Mutations in a nanobody against carbonic anhydrase from Candidatus Levybacteria

Target, carbonic anhydrase: MSGKAKIGETFFTSVGCMDGRVQKAVGEYASLLFGAEYPDTITRAGLDGAFAKEDIDPEVYEAIKAMIFVSVDKHSSYGIIVHGHEECAGNPVAHDQHKKDIKKSVETIKKMVTGRNIEVRGVYVRLNPRIKIEVVI
Starting nanobody, numbered sequentially along the chain: QVQLVESGGGLVQAGGSLRLSCVVSGSGFDGARLGWYRQAPGKQRELVAAILPGGIEVYVDSVKGRFTISKDNAKKTVYLQMNSLKPEDTADYFCNLTRIRGGYLDVWGQGTQVTVSS

Predicted complex (target, then binder):
Amino acid sequence: MSGKAKIGETFFTSVGCMDGRVQKAVGEYASLLFGAEYPDTITRAGLDGAFAKEDIDPEVYEAIKAMIFVSVDKHSSYGIIVHGHEECAGNPVAHDQHKKDIKKSVETIKKMVTGRNIEVRGVYVRLNPRIKIEVVI
Amino acid sequence: QVQLVESGGGLVQAGGSLRLSCVVSGSGFDGARLGWYRQAPGKQRELVAAILPGGIEVYVDSVKGRFTISKDNAKKTVYLQMNSLKPEDTADYFCNLTRIRGGYLDVWGQGTQVTVSS
Repeated sequence: MSGKAKIGETFFTSVGCMDGRVQKAVGEYASLLFGAEYPDTITRAGLDGAFAKEDIDPEVYEAIKAMIFVSVDKHSSYGIIVHGHEECAGNPVAHDQHKKDIKKSVETIKKMVTGRNIEVRGVYVRLNPRIKIEVVI
Repeated sequence: QVQLVESGGGLVQAGGSLRLSCVVSGSGFDGARLGWYRQAPGKQRELVAAILPGGIEVYVDSVKGRFTISKDNAKKTVYLQMNSLKPEDTADYFCNLTRIRGGYLDVWGQGTQVTVSS
């Protein structure tokens, strides 16, 4: 399977919950934030919570890491957006805890990509009363 | 070509309200992200709020629940309704337009001063 970007294609990396309601909003925000067209979309239910743990499940960590490095190294990703969202079944916590989880997940991913000189940012998506993005970092 | 003109700034007492407007002239409004940034003396310019091409609103924590961004497509105008103003909201407020698809744009207005007295 070819992973190398075609000349002129621009990518960024999206890392967060699989919930379909948030993907368009996060993608549109991060595309304009990073100045890149295509989201490499990496998801797992409740990812912000899973990556915020002191002792992250090694199988989860390595699976996400492998996909991030395809995006960063093969697609020359312009930046990584980490996201979590309101009413997440895989991380059923309050708004403030989600934002803490997102911050910790951003720090974990920054350590993971040390040496790649890539920006890592974080957002929290509200669903109620309508979809809104709240900037975390 | 594409110009952004802000208005609505001024002096207001803490707890008061202001509504900023940004009129976009030229052909860049459709498909663009429109946003408000602010810069206080001695500080870096920071995002306050944005509205994405699809209508999704973006806010920083310091203004959520107090500020509301909106737009009027017919008037090619973006608004920032600022309620419950605090002295720390004192800054120059700038309108920004960015677009990637249909030709790259990154255009700024000249700013409008908001001063909140205690």

The structures and binding effects described here are all computed predictions; nothing was measured.

1. The first candidate carried R101G, a mutation in CDR3. Predicted affinity was essentially unchanged, so the starting design remained the baseline. R101 of the binder had formed a salt bridge with E37 of the target, and G101, with no side chain, made no steady contact there. The modelled contact between binder Y59 and target K132 was lost as well. The likely inference is that the R101–E37 salt bridge contributed little to the predicted binding.

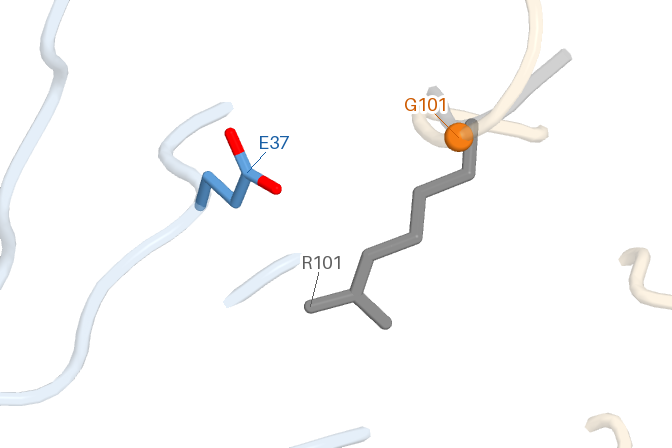
Close-up of R101G, with the old side chain in gray, the new one in orange and target residue E37 in blue. Each close-up shows one of several predicted models, with close polar atoms joined by dashes; the discussion ignores those that don't recur across predictions.

2. L52V, in CDR2, came out level with the baseline in the prediction and was not carried forward. L52 had packed against target residues E28 and Y29; the shorter V52 kept Y29 and touched L32 instead of E28. Around it, the changes went both ways. Binder I100 gained a contact with A36 and R101 a salt bridge with E28, while the hydrogen bond from the backbone of G54 to E28 disappeared, as did the packing of I56 on I131. Both side chains are apolar, which probably explains why the swap was tolerated.

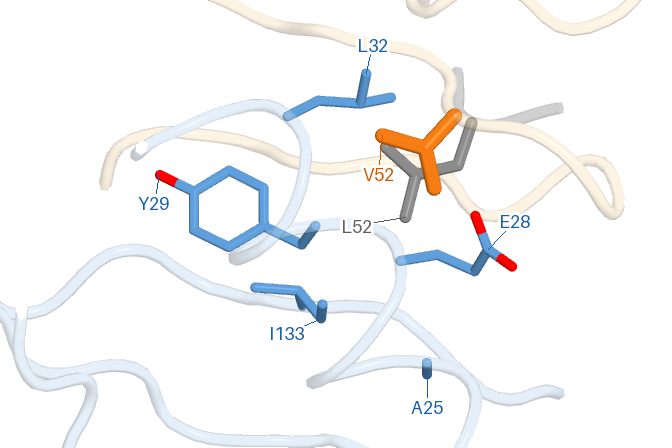
Close-up of L52V, with target residues A25, E28, Y29, L32 and I133.

3. Next came E57G, also in CDR2. It was predicted to destabilize the complex severely, and the baseline stood. E57 had done two jobs: its side chain formed a salt bridge with target R130, and its backbone hydrogen-bonded to the backbone of I133. With G57 the model no longer settled on a reliable placement of the binder, so no new contacts can be described. Glycine has no side chain to offer R130, and the loss of that charge pairing is a plausible cause.

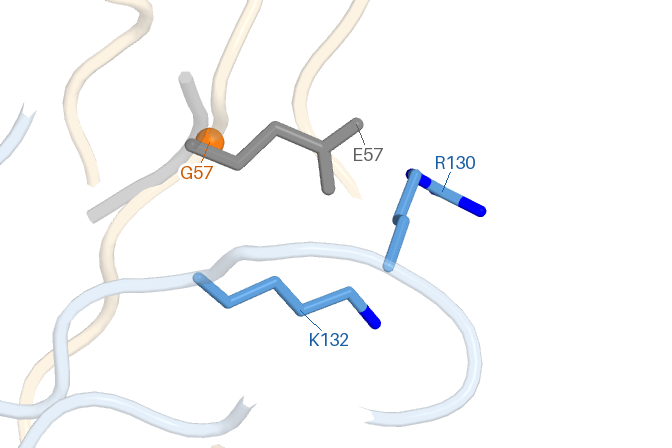
Close-up of E57G, the variant laid onto the earlier design's pose, with target residues R130 and K132.

4. In I56T, a third CDR2 position was changed, and the modelled interface neither improved nor deteriorated noticeably. The baseline was kept. I56 had packed on A25, I131 and I133 of the target. T56 held all three and also reached K132. Threonine is smaller and more polar than isoleucine, but it seems to have filled the same place well enough to leave the prediction where it was.

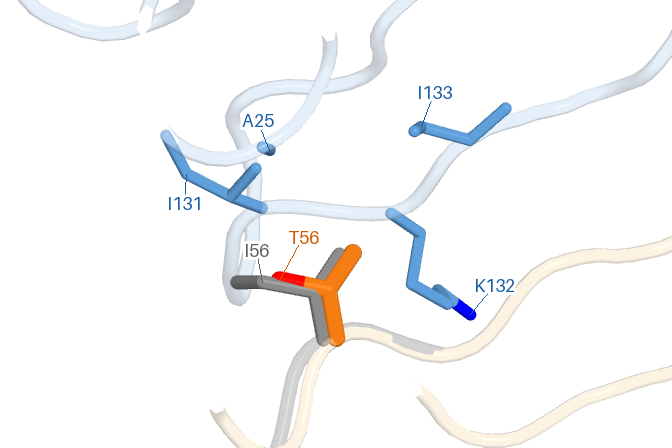
Close-up of I56T, with target residues A25, I131, K132 and I133.

5. L52P returned to position 52, and predicted affinity decreased sharply; the candidate was dropped. The baseline leucine packed on target residues E28 and Y29, whereas the proline variant gave no dependable pose from which contacts could be read. Since valine had been tolerated here, loss of leucine's bulk alone is an unlikely explanation. Proline's rigid ring restricts the backbone, and that may have disturbed the CDR2 loop.

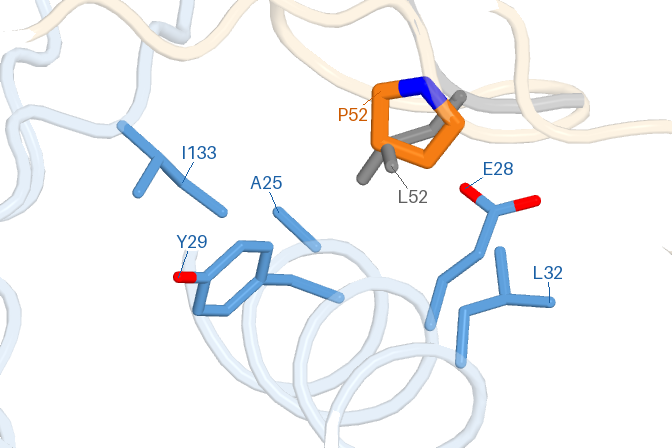
Close-up of L52P, the variant laid onto the earlier design's pose, with target residues A25, E28, Y29, L32 and I133.

6. G54S, again in CDR2, was predicted to stabilize the complex, by a clear margin, and became the new baseline. The backbone of G54 already hydrogen-bonded to target E28. S54 kept that bond and added a second hydrogen bond to the same glutamate. Elsewhere, binder D61 gained packing on K99, while I56 lost its contact with I131. A small hydroxyl group suits an acidic partner, so the added hydrogen bond probably accounts for at least part of the gain.

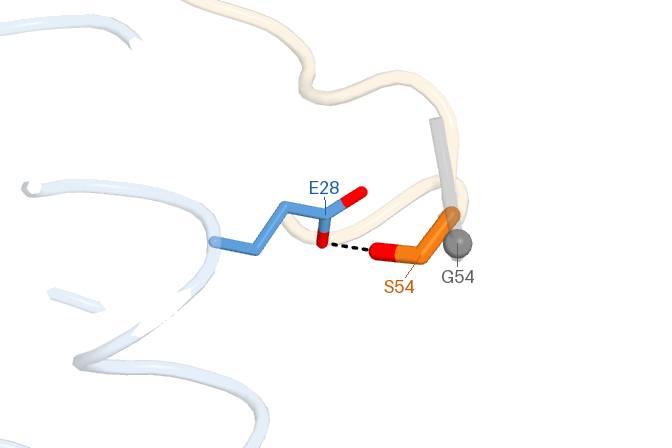
Close-up of G54S, with target residue E28.

7. With S54 in place, D106S was tried in CDR3. This candidate came out ahead in the prediction, again plainly, and D106S was carried forward alongside G54S. Neither D106 nor S106 made a steady contact with the target. The only recorded change was at a distance in sequence, where binder I56 regained its packing on I131. The mutation removed a negative charge, but the contacts do not show why that should have helped.

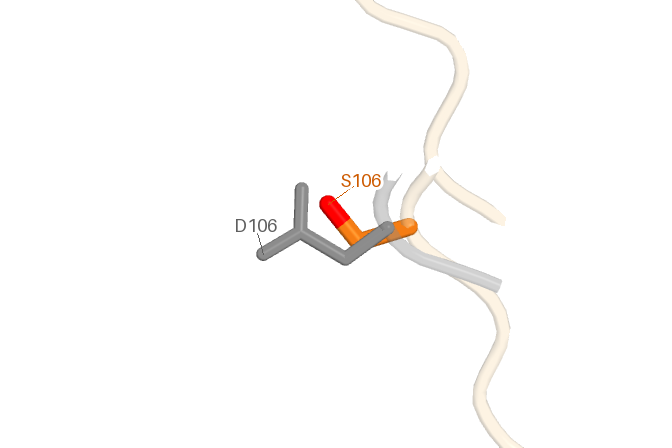
Close-up of D106S, where no target residue is close enough to be drawn.

8. R99P, also in CDR3, was predicted to destabilize the complex, though not drastically, and the baseline stayed as it was. R99 had only grazed target L32, and P99 did no more. The losses lay elsewhere: binder K64 no longer packed on E134, and I100 no longer packed on G35. Proline limits backbone freedom, so a shift in the CDR3 loop is a reasonable suspicion, particularly as the direct contact hardly changed.

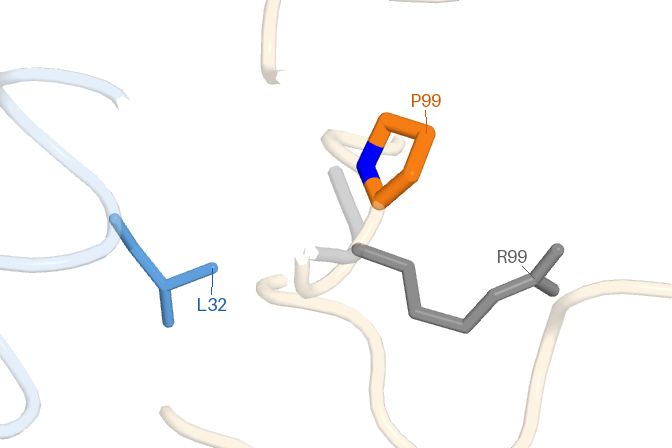
Close-up of R99P, with target residue L32.

9. In I56L, one apolar residue replaced another of the same size, and the modelled interface deteriorated badly. The mutation was discarded. L56 kept the packing of I56 on target residues A25, I131 and I133 and added K132, while neighbouring P53 lost its contact with E28. That one loss does not convincingly explain so large a drop. Leucine branches at a different point from isoleucine, so shape may matter here, but the contacts leave the question open.

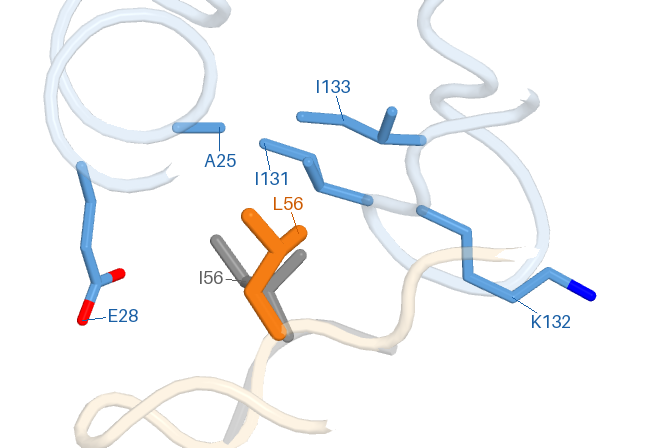
Close-up of I56L, with target residues A25, E28, I131, K132 and I133.

10. E57Q kept nearly the size of the glutamate and removed its charge. Predicted affinity fell heavily, and the baseline was retained. E57 had been paired with target R130 through a salt bridge and with I133 through backbone hydrogen bonding; for Q57 the model gave no trustworthy pose. Glutamine is polar but neutral, so it cannot form a salt bridge with arginine. Together with the glycine result, this suggests that the negative charge matters.

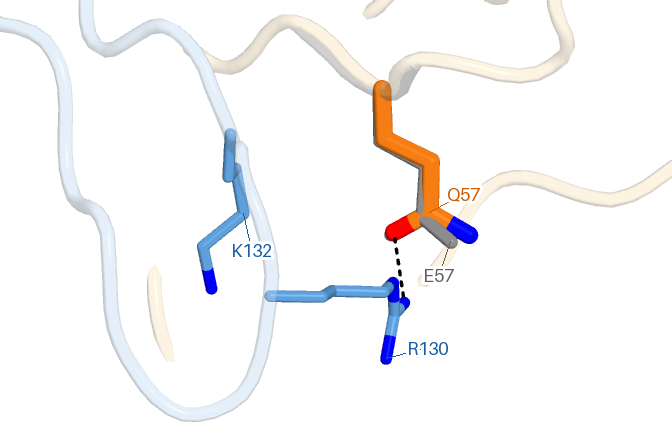
Close-up of E57Q, with target residues R130 and K132.

11. L52R placed a long, positively charged side chain where the baseline had leucine. The candidate came out far behind in the prediction and went no further. L52 had packed on E28 and Y29 of the target, but R52 yielded no pose firm enough to interpret. The nearby glutamate might have seemed a natural partner for arginine, yet any such attraction was evidently not enough in the model. A bulky charged group probably fits poorly where a compact apolar one had packed.

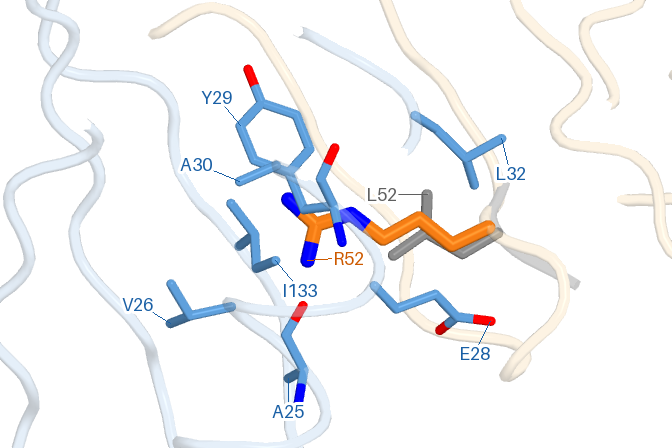
Close-up of L52R, the variant laid onto the earlier design's pose, with target residues A25, V26, E28, Y29, A30, L32 and I133.

12. S54E tested a larger, acidic residue at position 54, and it was predicted to destabilize the complex strongly. The baseline kept its serine. S54 had made two hydrogen bonds to target E28, one of them through its backbone. E54 lost both and formed a salt bridge with K24 instead, while its own negative charge sat close to that of E28. Binder P53 also lost its contacts with E28 and L32, and I56 its contact with I133. Repulsion between the two glutamates is the likeliest reason the new salt bridge did not compensate.

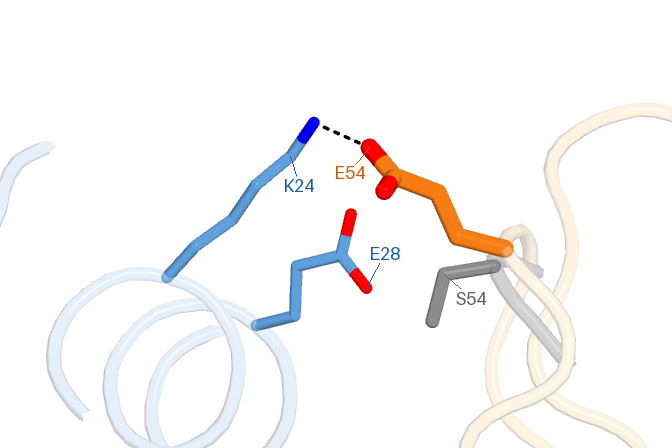
Close-up of S54E, with target residues K24 and E28.

13. R33L moved to CDR1 and left predicted affinity about where it was, so R33 stayed in the baseline. The arginine had packed on target L32, and L33 packed on the same residue. R33 had no charged partner in the model, which may be why losing its charge cost nothing noticeable.

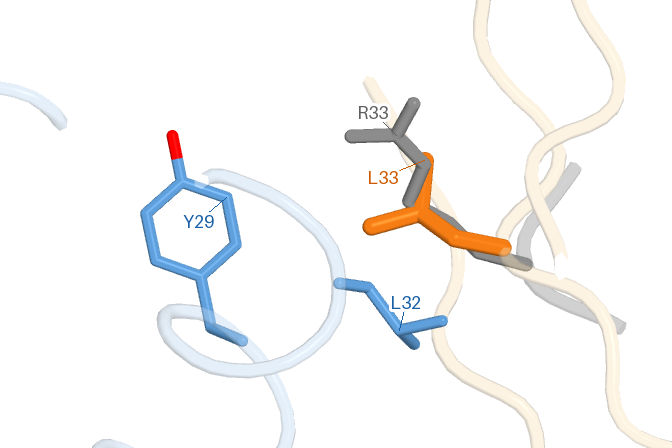
Close-up of R33L, with target residues Y29 and L32.

14. E57V put an apolar side chain at position 57. The modelled interface deteriorated severely, and the mutation was rejected. The salt bridge from E57 to target R130 and the backbone pairing with I133 could not be traced in the variant, which had no reliable pose. Valine, like glycine and glutamine, offers no negative charge to R130, and that shared lack is the simplest reading of all three results.

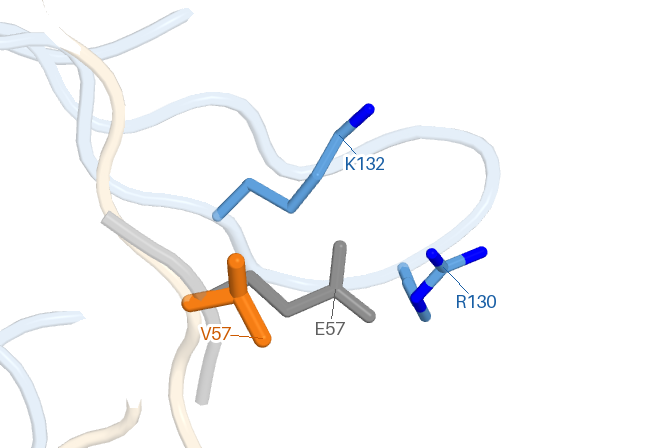
Close-up of E57V, the variant laid onto the earlier design's pose, with target residues R130 and K132.

15. R33M was a second apolar replacement in CDR1. It was predicted to stabilize the complex, by a clear margin, and it joined G54S and D106S in the new baseline. R33 had packed on target L32 alone; M33 kept that contact and added Y29. Methionine is long, flexible and apolar, so the wider contact with this largely apolar patch is a sensible explanation for the gain, and one that L33, touching only L32, did not share.

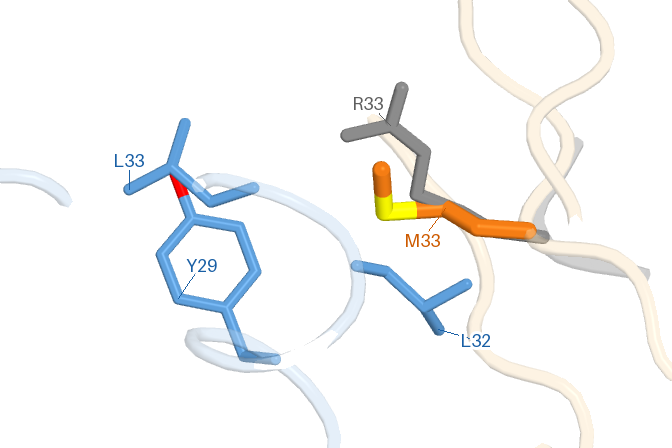
Close-up of R33M, with target residues Y29, L32 and L33.

16. E57D preserved the negative charge on a side chain one carbon shorter. Predicted affinity decreased, though less than with the other replacements at this position, and E57 was kept. D57 retained the backbone hydrogen bonding with target I133 but lost the salt bridge with R130, and binder M33 lost its contact with Y29. The shorter side chain probably could not reach the arginine, which suggests that length matters as well as charge.

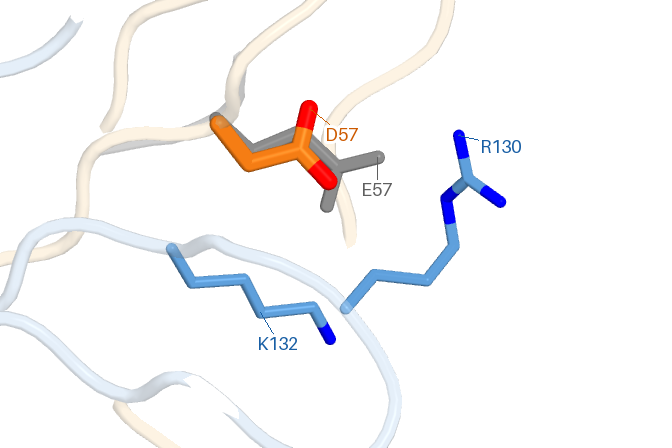
Close-up of E57D, with target residues R130 and K132.

The best design overall was the candidate from trial 15, which combines G54S, D106S and R33M. Its predicted affinity is far higher than that of the starting nanobody, and its modelled interface is confident.

Final nanobody: QVQLVESGGGLVQAGGSLRLSCVVSGSGFDGAMLGWYRQAPGKQRELVAAILPSGIEVYVDSVKGRFTISKDNAKKTVYLQMNSLKPEDTADYFCNLTRIRGGYLSVWGQGTQVTVSS

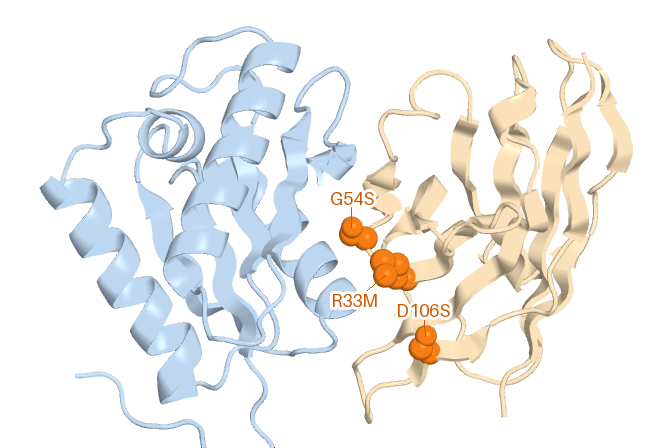
The whole final complex, with the target in pale blue, the binder in pale orange and the side chains that differ from the start as orange spheres.

What this target wants from a binder, as far as the predictions go, is a CDR2 loop that matches its surface closely. Position 57 is the most demanding: the predictions favor glutamate, with both the charge and the length to pair with target R130, and neutral replacements fared worst. Position 54 favors a small hydroxyl side chain that can hydrogen-bond to E28, and an acidic one there should be avoided. Position 52, beside E28 and Y29, favors a compact apolar residue; leucine and valine were equivalent, while proline and arginine were heavily penalized. Position 56 accepted isoleucine or threonine but not leucine, for reasons the contacts do not settle.

In CDR1, position 33 favors a long, flexible apolar side chain that spans Y29 and L32. In CDR3, the salt bridge from R101 to E37 appeared dispensable, proline at position 99 is best avoided, and serine at position 106 was favored without a visible cause.